The starting design is a nanobody that lies against a helical face of its target, a DUF2564 domain-containing protein, using its three CDR loops and part of its framework. Every structure and binding outcome here comes from computation, not experiment.

Target: MSYEDGYKNLEQIELAIKAAQHMVGQATHSMDSEQLQAATAALEQAETQFKQALAYQGNIDEAFFAHSSALLDQATHQLEEAQDDYR

Starting nanobody: QVQLQESGGGLVQPGGSLRLSCAASGSIDSIDILGWYRQPPGKQREWVATILEGGRAFYADSVKGRFAISRDNAKNTVYLQMNDLKPEDTAVYYCNAIVDDRSSWGQGTQVTVSS

Numbering runs sequentially along each chain, without an antibody scheme. The binder's Ile33, Trp47, Thr50, Leu52 and Phe58 cover a largely nonpolar patch that includes target Phe50, Leu54, Phe65 and Leu72. Binder Arg56 and Asp61 form salt bridges with target Glu47 and Lys51. CDR3 lies over target Glu62, Ala63 and Ala66, while binder Tyr37 and Trp105 meet target Ile60. All mutations are in the binder, each variant being built on and compared with the best design so far.

## Variant 1

What does Ile33→Leu/Ser103→Gly do?

Prediction: It is expected to be a much weaker binder, with no reliable placement on the target. Ile33 rested against target Phe65 and Ser69, and Ser103 hydrogen-bonded to target Glu62. Leucine stays hydrophobic, but glycine has no hydroxyl and may loosen CDR3. Either mutation could be responsible.

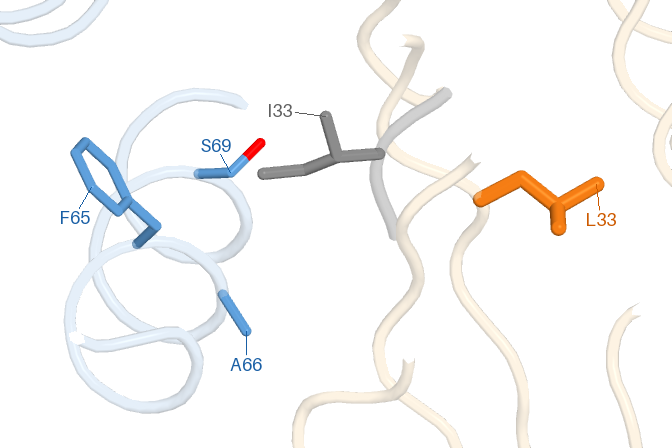
Ile33→Leu near target Phe65, Ala66 and Ser69, with the old side chain gray, the new one orange and target residues blue. The close-ups each come from a single predicted structure, whose polar contacts are dashed; a bond that most other predictions lack is treated as absent in the text.

## Variant 2

How does Asp32→Asn/Ile33→Leu, in CDR1, fare?

Prediction: It outperforms the start in silico and becomes the best design so far. Asp32 only grazed target Ala66, Ser69 and Asp73, whereas Asn32 settles against Ala66. Leu33 keeps the contacts with target Phe65 and Ser69. Shedding a negative charge near Asp73 may help, though the two mutations are not separated.

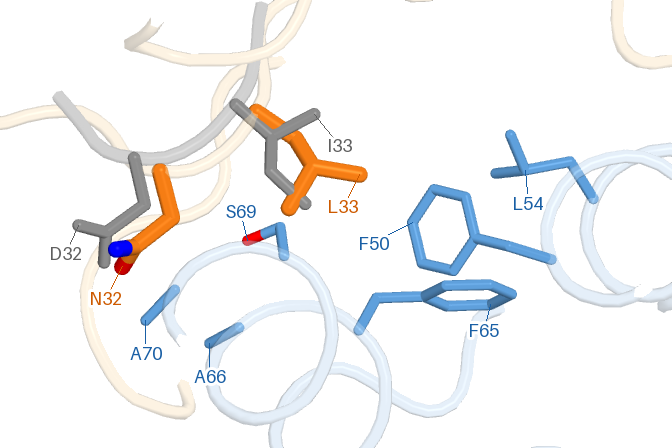
Asp32→Asn/Ile33→Leu beside target Phe65, Ala66, Ser69 and Ala70.

## Variant 3

What follows from Leu52→Ser/Glu53→Asp in CDR2?

Prediction: The pair is predicted to impair binding. Leu52 touched target Phe50, Ser69, Leu72 and Asp73, while serine offers just a hydrogen bond to Asp73. Asp53 loses the backbone hydrogen bond that Glu53 made to that residue. The new polar contact probably cannot repay these losses.

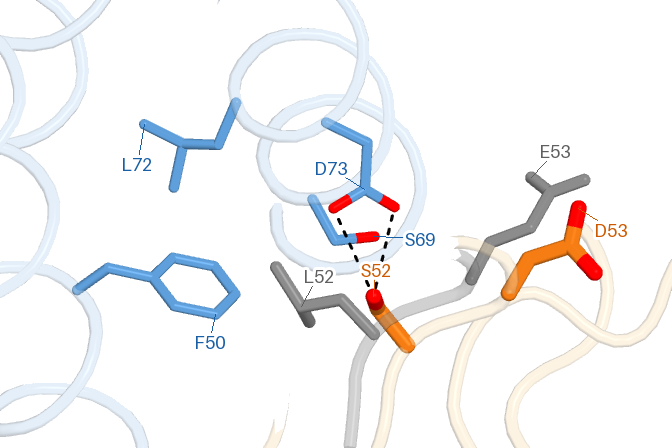
Leu52→Ser/Glu53→Asp with target Phe50, Ser69, Leu72 and Asp73.

## Variant 4

How does Leu33→Ser/Leu52→Thr compare?

Prediction: It underperforms badly in silico, and its position on the target is uncertain. The leucines covered target Phe65 and Phe50, respectively. Smaller, polar replacements would likely leave those rings poorly buried.

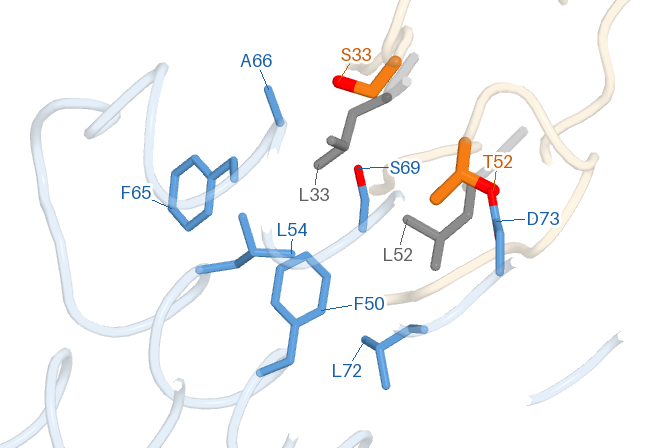
Leu33→Ser/Leu52→Thr near target Phe50, Phe65, Ser69 and Leu72.

## Variant 5

What is the effect of Ile98→Pro in CDR3?

Prediction: Much weaker binding is expected, and no dependable complex emerges. Ile98 leaned on target Glu62 and Ala66. Proline has less reach, restricts the backbone and lacks an amide hydrogen, so it may spoil both the contact and the loop's shape.

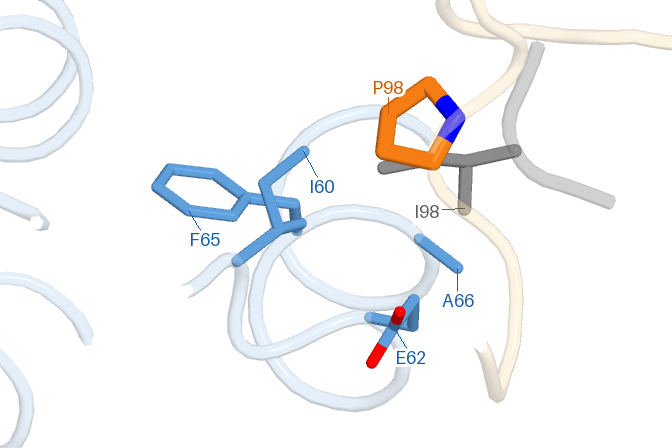
Ile98→Pro laid onto the earlier design's pose, near target Glu62, Phe65 and Ala66.

## Variant 6

What happens with Asn32→Asp/Arg56→Leu?

Prediction: This is predicted to impair binding severely, leaving the docking unresolved. Leucine cannot replace Arg56's salt bridge to target Glu47, and Asp32 returns a charge where asparagine met target Ala66. Since the start docked with Asp32, the arginine's loss probably contributes.

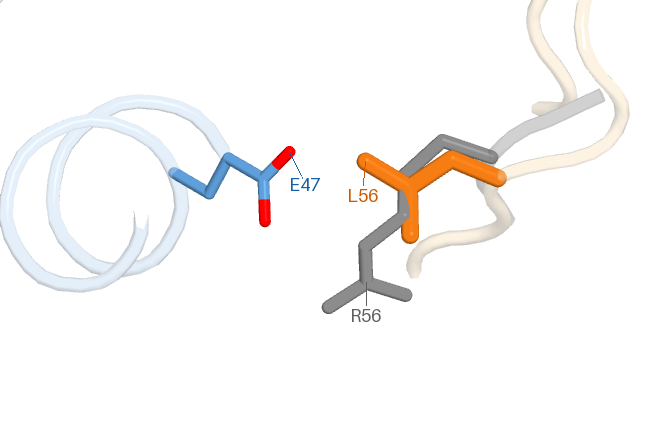
Arg56→Leu laid onto the earlier design's pose, beside target Glu47.

## Variant 7

What does Glu53→Ser do in CDR2?

Prediction: It performs about the same in silico and is not kept. Serine removes the like-charge pairing with target Asp73 and still hydrogen-bonds to it. However, binder Asn32 loses its contact with target Ala66, and binder Phe58 one with target Leu54, perhaps cancelling the benefit.

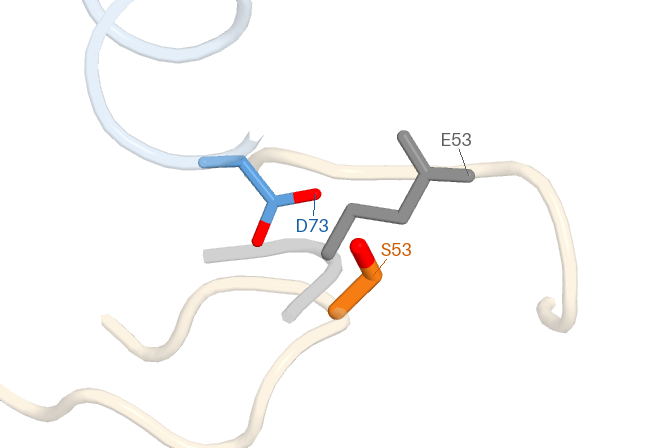
Glu53→Ser beside target Asp73.

## Variant 8

How does Phe58→Pro/Arg102→Leu fare?

Prediction: A far weaker binder is expected, without a trustworthy binding mode. Phe58 spanned target Glu47, Phe50, Lys51 and Leu54, while Arg102 only brushed target Glu62. Losing the ring is the likelier cause, although proline could also distort the strand.

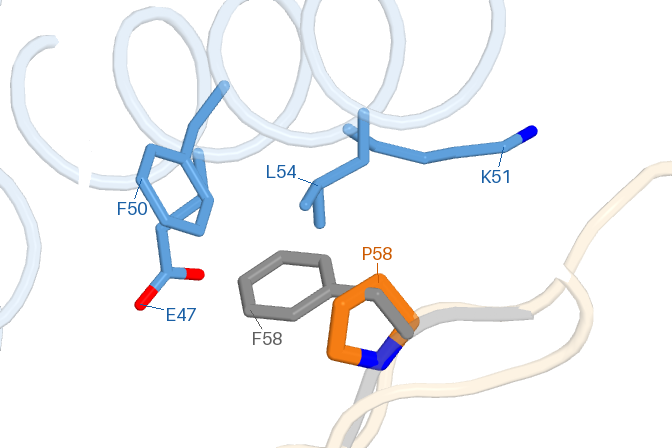
Phe58→Pro laid onto the earlier design's pose, with target Glu47, Phe50, Lys51 and Leu54.

## Variant 9

What comes of Gly54→His/Phe58→Gln in CDR2?

Prediction: The variant falls far behind in silico and cannot be placed reliably. Gly54's backbone hydrogen-bonded to target Asp73, in a turn that may not accommodate histidine. Glutamine, meanwhile, offers a polar amide where a ring covered target Phe50 and Leu54.

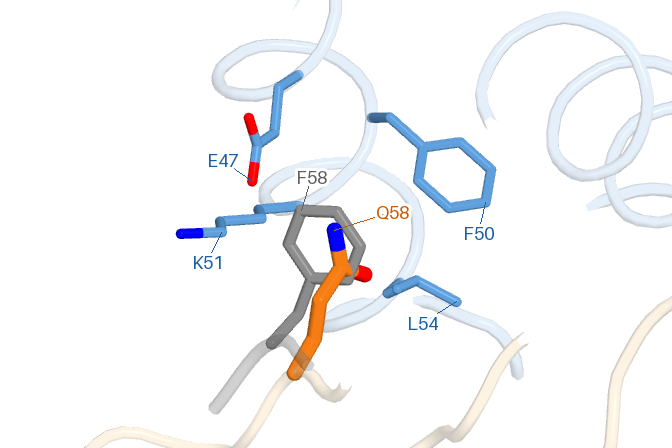
Phe58→Gln near target Glu47, Phe50, Lys51 and Leu54.

## Variant 10

What does Leu33→Phe/Ile98→Gln do?

Prediction: Binding is predicted to suffer greatly, with no clear docked arrangement. Phenylalanine may be too bulky for Leu33's place against target Phe65 and Ser69. Glutamine gives up the branched hydrocarbon that met target Glu62 and Ala66. Their shares of the loss are unknown.

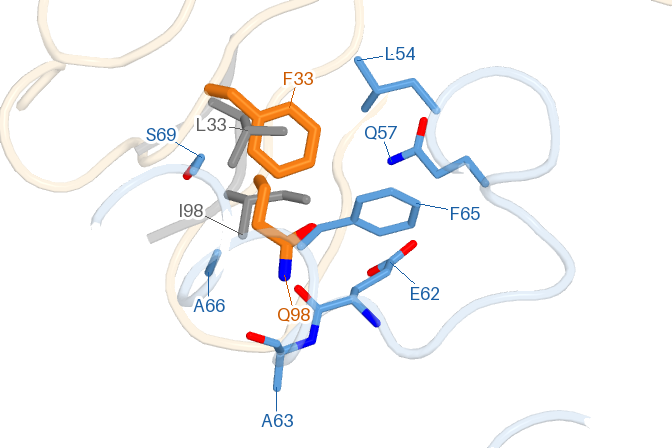
Leu33→Phe/Ile98→Gln near target Glu62, Phe65, Ala66 and Ser69.

## Variant 11

How does Phe58→Lys/Ser103→Asn compare?

Prediction: It is expected to bind much more weakly, and its placement is doubtful. Lysine removes the aromatic surface and puts a positive charge near target Lys51. Asparagine may not reproduce serine's hydrogen bond to target Glu62. Three different Phe58 replacements have now fared poorly, each alongside another mutation.

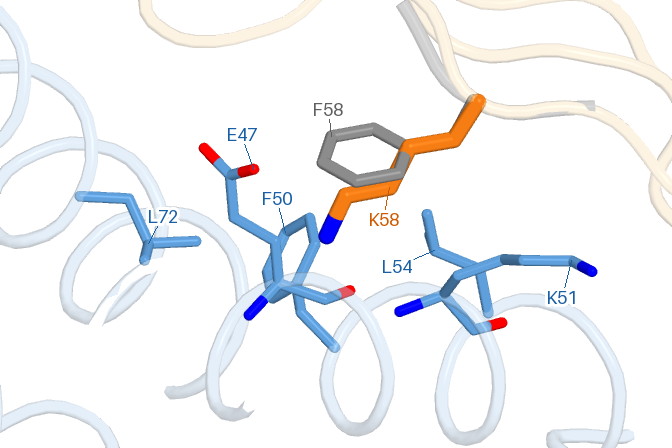
Phe58→Lys laid onto the earlier design's pose, near target Glu47, Phe50, Lys51 and Leu54.

## Variant 12

What follows from Leu33→Asp/Tyr59→Ile?

Prediction: It underperforms heavily in silico, yielding no convincing complex. Tyr59 had only a marginal contact with target Lys51, so suspicion falls on Asp33. Burying a carboxylate against target Phe65 would probably be costly.

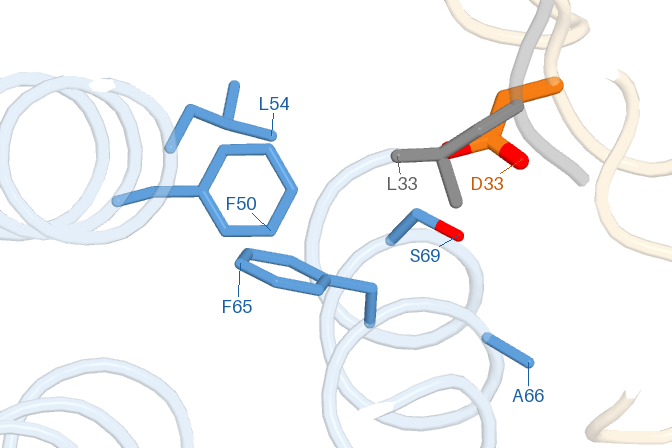
Leu33→Asp laid onto the earlier design's pose, near target Phe65, Ala66 and Ser69.

## Variant 13

What happens with Leu33→Ile/Glu53→Arg?

Prediction: The pair is predicted to improve binding, making this the best design so far. Ile33 retains target Ser69 but loses Phe65, and binder Asn32 moves from target Ala66 to Ala70. Arg53 only skims target Asp73, with no salt bridge or backbone hydrogen bond. Binder Leu52 and Phe58 also lose some packing, so the contacts do not explain the gain. Longer-range attraction between arginine and this acidic target may contribute.

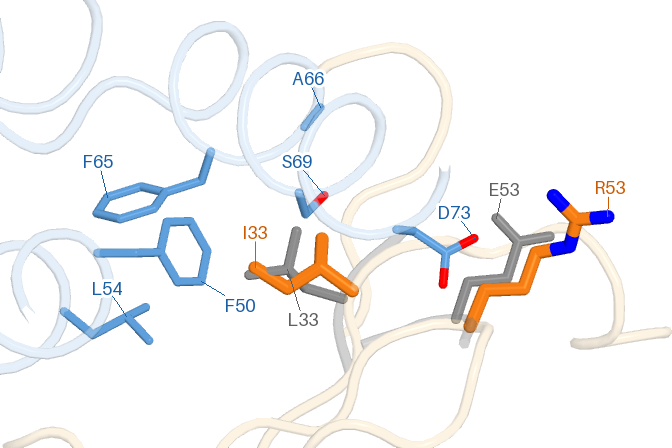
Leu33→Ile/Glu53→Arg with target Phe65, Ser69 and Asp73.

## Variant 14

What is the effect of Leu52→Phe in CDR2?

Prediction: A weaker binder is expected. Where leucine now rests on target Ser69, the ring reaches Phe50, Phe65 and Ala66 as well, but the nanobody shifts. Its Gly54 loses the hydrogen bond to target Asp73, Ile33 leaves target Ser69, and Asn32 trades target Ala70 for Ala66. The extra bulk seems to gain local contact at its neighbours' expense.

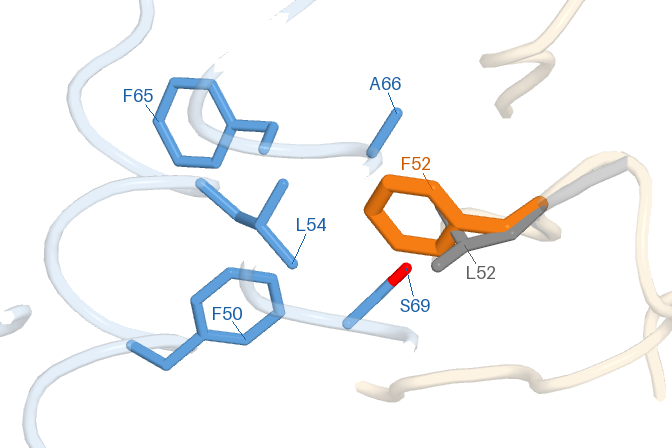
Leu52→Phe, with the old binder laid onto the new pose, near target Phe50, Phe65, Ala66 and Ser69.

## Variant 15

How does Asp100→Gly, in CDR3, fare?

Prediction: It outperforms in silico and is carried forward as the best design so far. Asp100 had no steady contact, and glycine lies only lightly against target Glu62, Ala63 and Ala66. The gains appear elsewhere: binder Ile33, Tyr37 and Ile98 regain target Phe65, Ile60 and Ala66, respectively. Removing a charge near Glu62, or freeing the backbone, may let the nanobody settle closer.

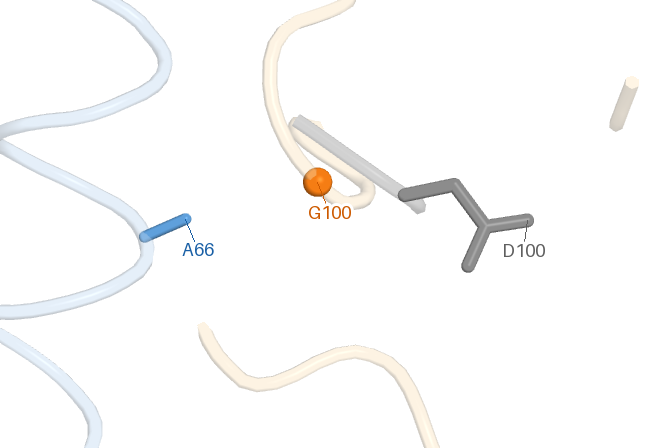
Asp100→Gly near target Ala66.

## Variant 16

What does Asn32→Asp/Arg102→Thr do?

Prediction: It is predicted to impair binding sharply. Asp32 gives up target Ala70 and merely grazes Ala66 and Ser69, while binder Ile98 loses Ala66. Position 102 stays at the fringe of target Glu62. Both mutations make the binder more negative, which plausibly disfavors an acidic partner.

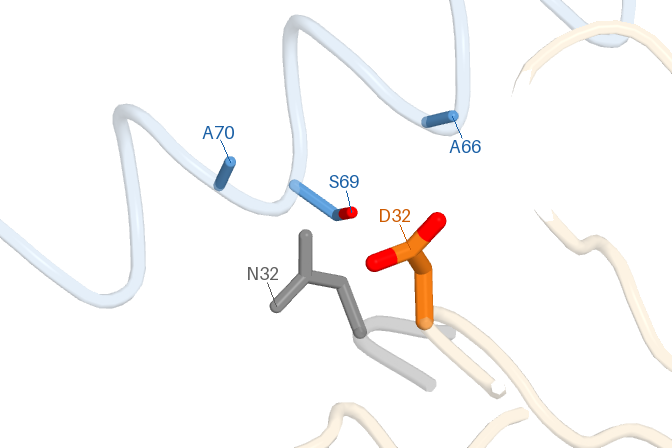
Asn32→Asp near target Ala66, Ser69 and Ala70.

## Variant 17

How does Asn32→Asp/Arg56→Leu compare on the present background?

Prediction: Again it underperforms greatly in silico, with no settled orientation. The pair removes the asparagine that met target Ala70 and the salt bridge to target Glu47. The mutations kept since variant 6 do not compensate.

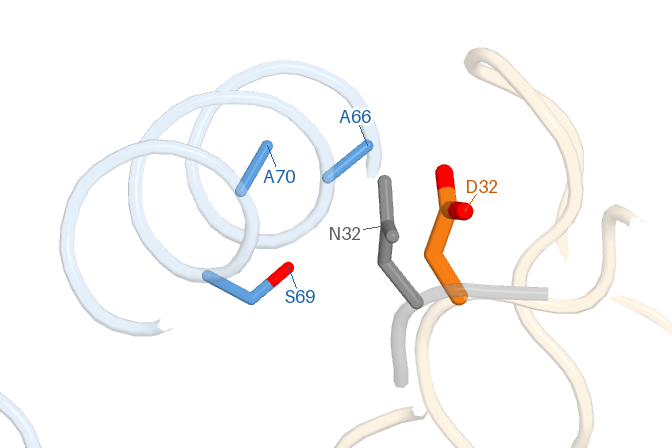
Asn32→Asp laid onto the earlier design's pose, near target Ala66, Ser69 and Ala70.

## Variant 18

What comes of Asn32→Asp/Leu52→Thr?

Prediction: Far weaker binding is expected. The nanobody moves, leaving Asp32 without a steady partner. Leu52 lay loosely by target Ser69, Leu72 and Asp73, but Thr52 ends up brushing Glu34 and Ala38. Binder Tyr37, Ile98 and Asp101 lose their packing too. Added charge and reduced hydrophobic surface may together destabilize the original placement.

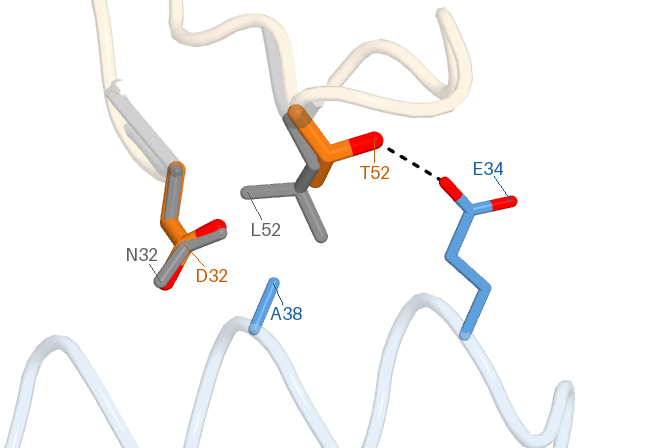
Asn32→Asp/Leu52→Thr, with the old binder laid onto the new pose, near target Glu34 and Ala38.

## Variant 19

What happens with Ile33→Leu/Arg56→Leu?

Prediction: This is expected to be a much weaker binder. Leu33 preserves contact with target Phe65 and Ser69, and Leu56 still touches target Glu47, but the salt bridge is gone. Binder Asn32 swaps target Ala70 for hydrogen bonds to Ser69, and binder Ile98 loses target Ala66. Leu33 was tolerated earlier, so the missing arginine is the likelier cause.

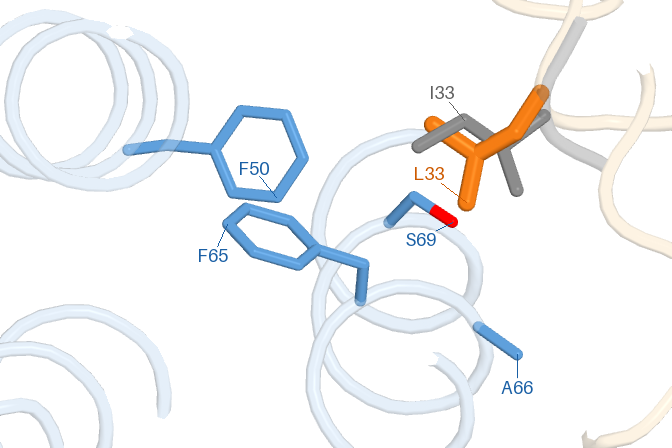
Ile33→Leu near target Phe50, Phe65, Ala66 and Ser69.

## What this target wants

The best design overall is variant 15, which differs from the start by Asp32→Asn/Glu53→Arg/Asp100→Gly. It far outperforms the start in silico, and its interface is modelled with confidence.

Final nanobody: QVQLQESGGGLVQPGGSLRLSCAASGSIDSINILGWYRQPPGKQREWVATILRGGRAFYADSVKGRFAISRDNAKNTVYLQMNDLKPEDTAVYYCNAIVGDRSSWGQGTQVTVSS

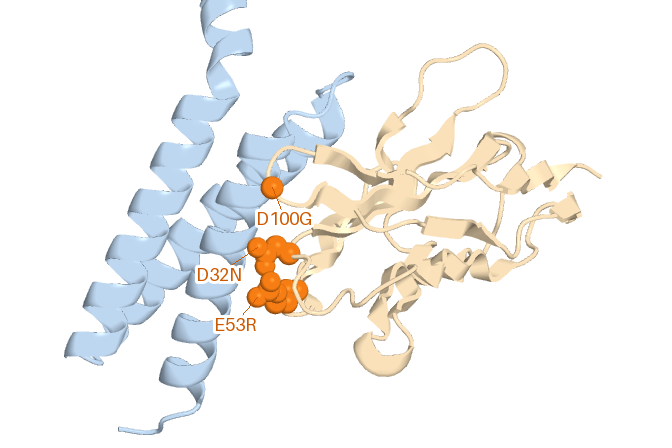
The whole final complex, with the target pale blue, the binder pale orange and side chains that differ from the start as orange spheres.

The predictions favor a hydrophobic centre of well-fitting side chains. On the binder, that means isoleucine or leucine at 33 against target Phe65 and Ser69, Phe58 over target Phe50 and Leu54, and Ile98 by target Glu62 and Ala66. Leucine is preferred at 52, although its final contacts are light. Binder Tyr37, Trp47, Thr50 and Trp105 add packing but were never varied.

Around this centre, the predictions favor keeping binder Arg56 paired with target Glu47, Gly54's backbone bonded to target Asp73, and Ser103 bonded to target Glu62. They also favor less negative charge at the rim, with asparagine at 32, arginine at 53 and glycine at 100. That preference is local, since binder Asp61 retains its salt bridge to target Lys51.

They disfavor polar or charged replacements in the hydrophobic centre, phenylalanine at 52, proline at 98, and a return to aspartate at 32. Only the effects of Ile98→Pro, Glu53→Ser, Leu52→Phe and Asp100→Gly were isolated, so the other preferences are inferred from paired mutations.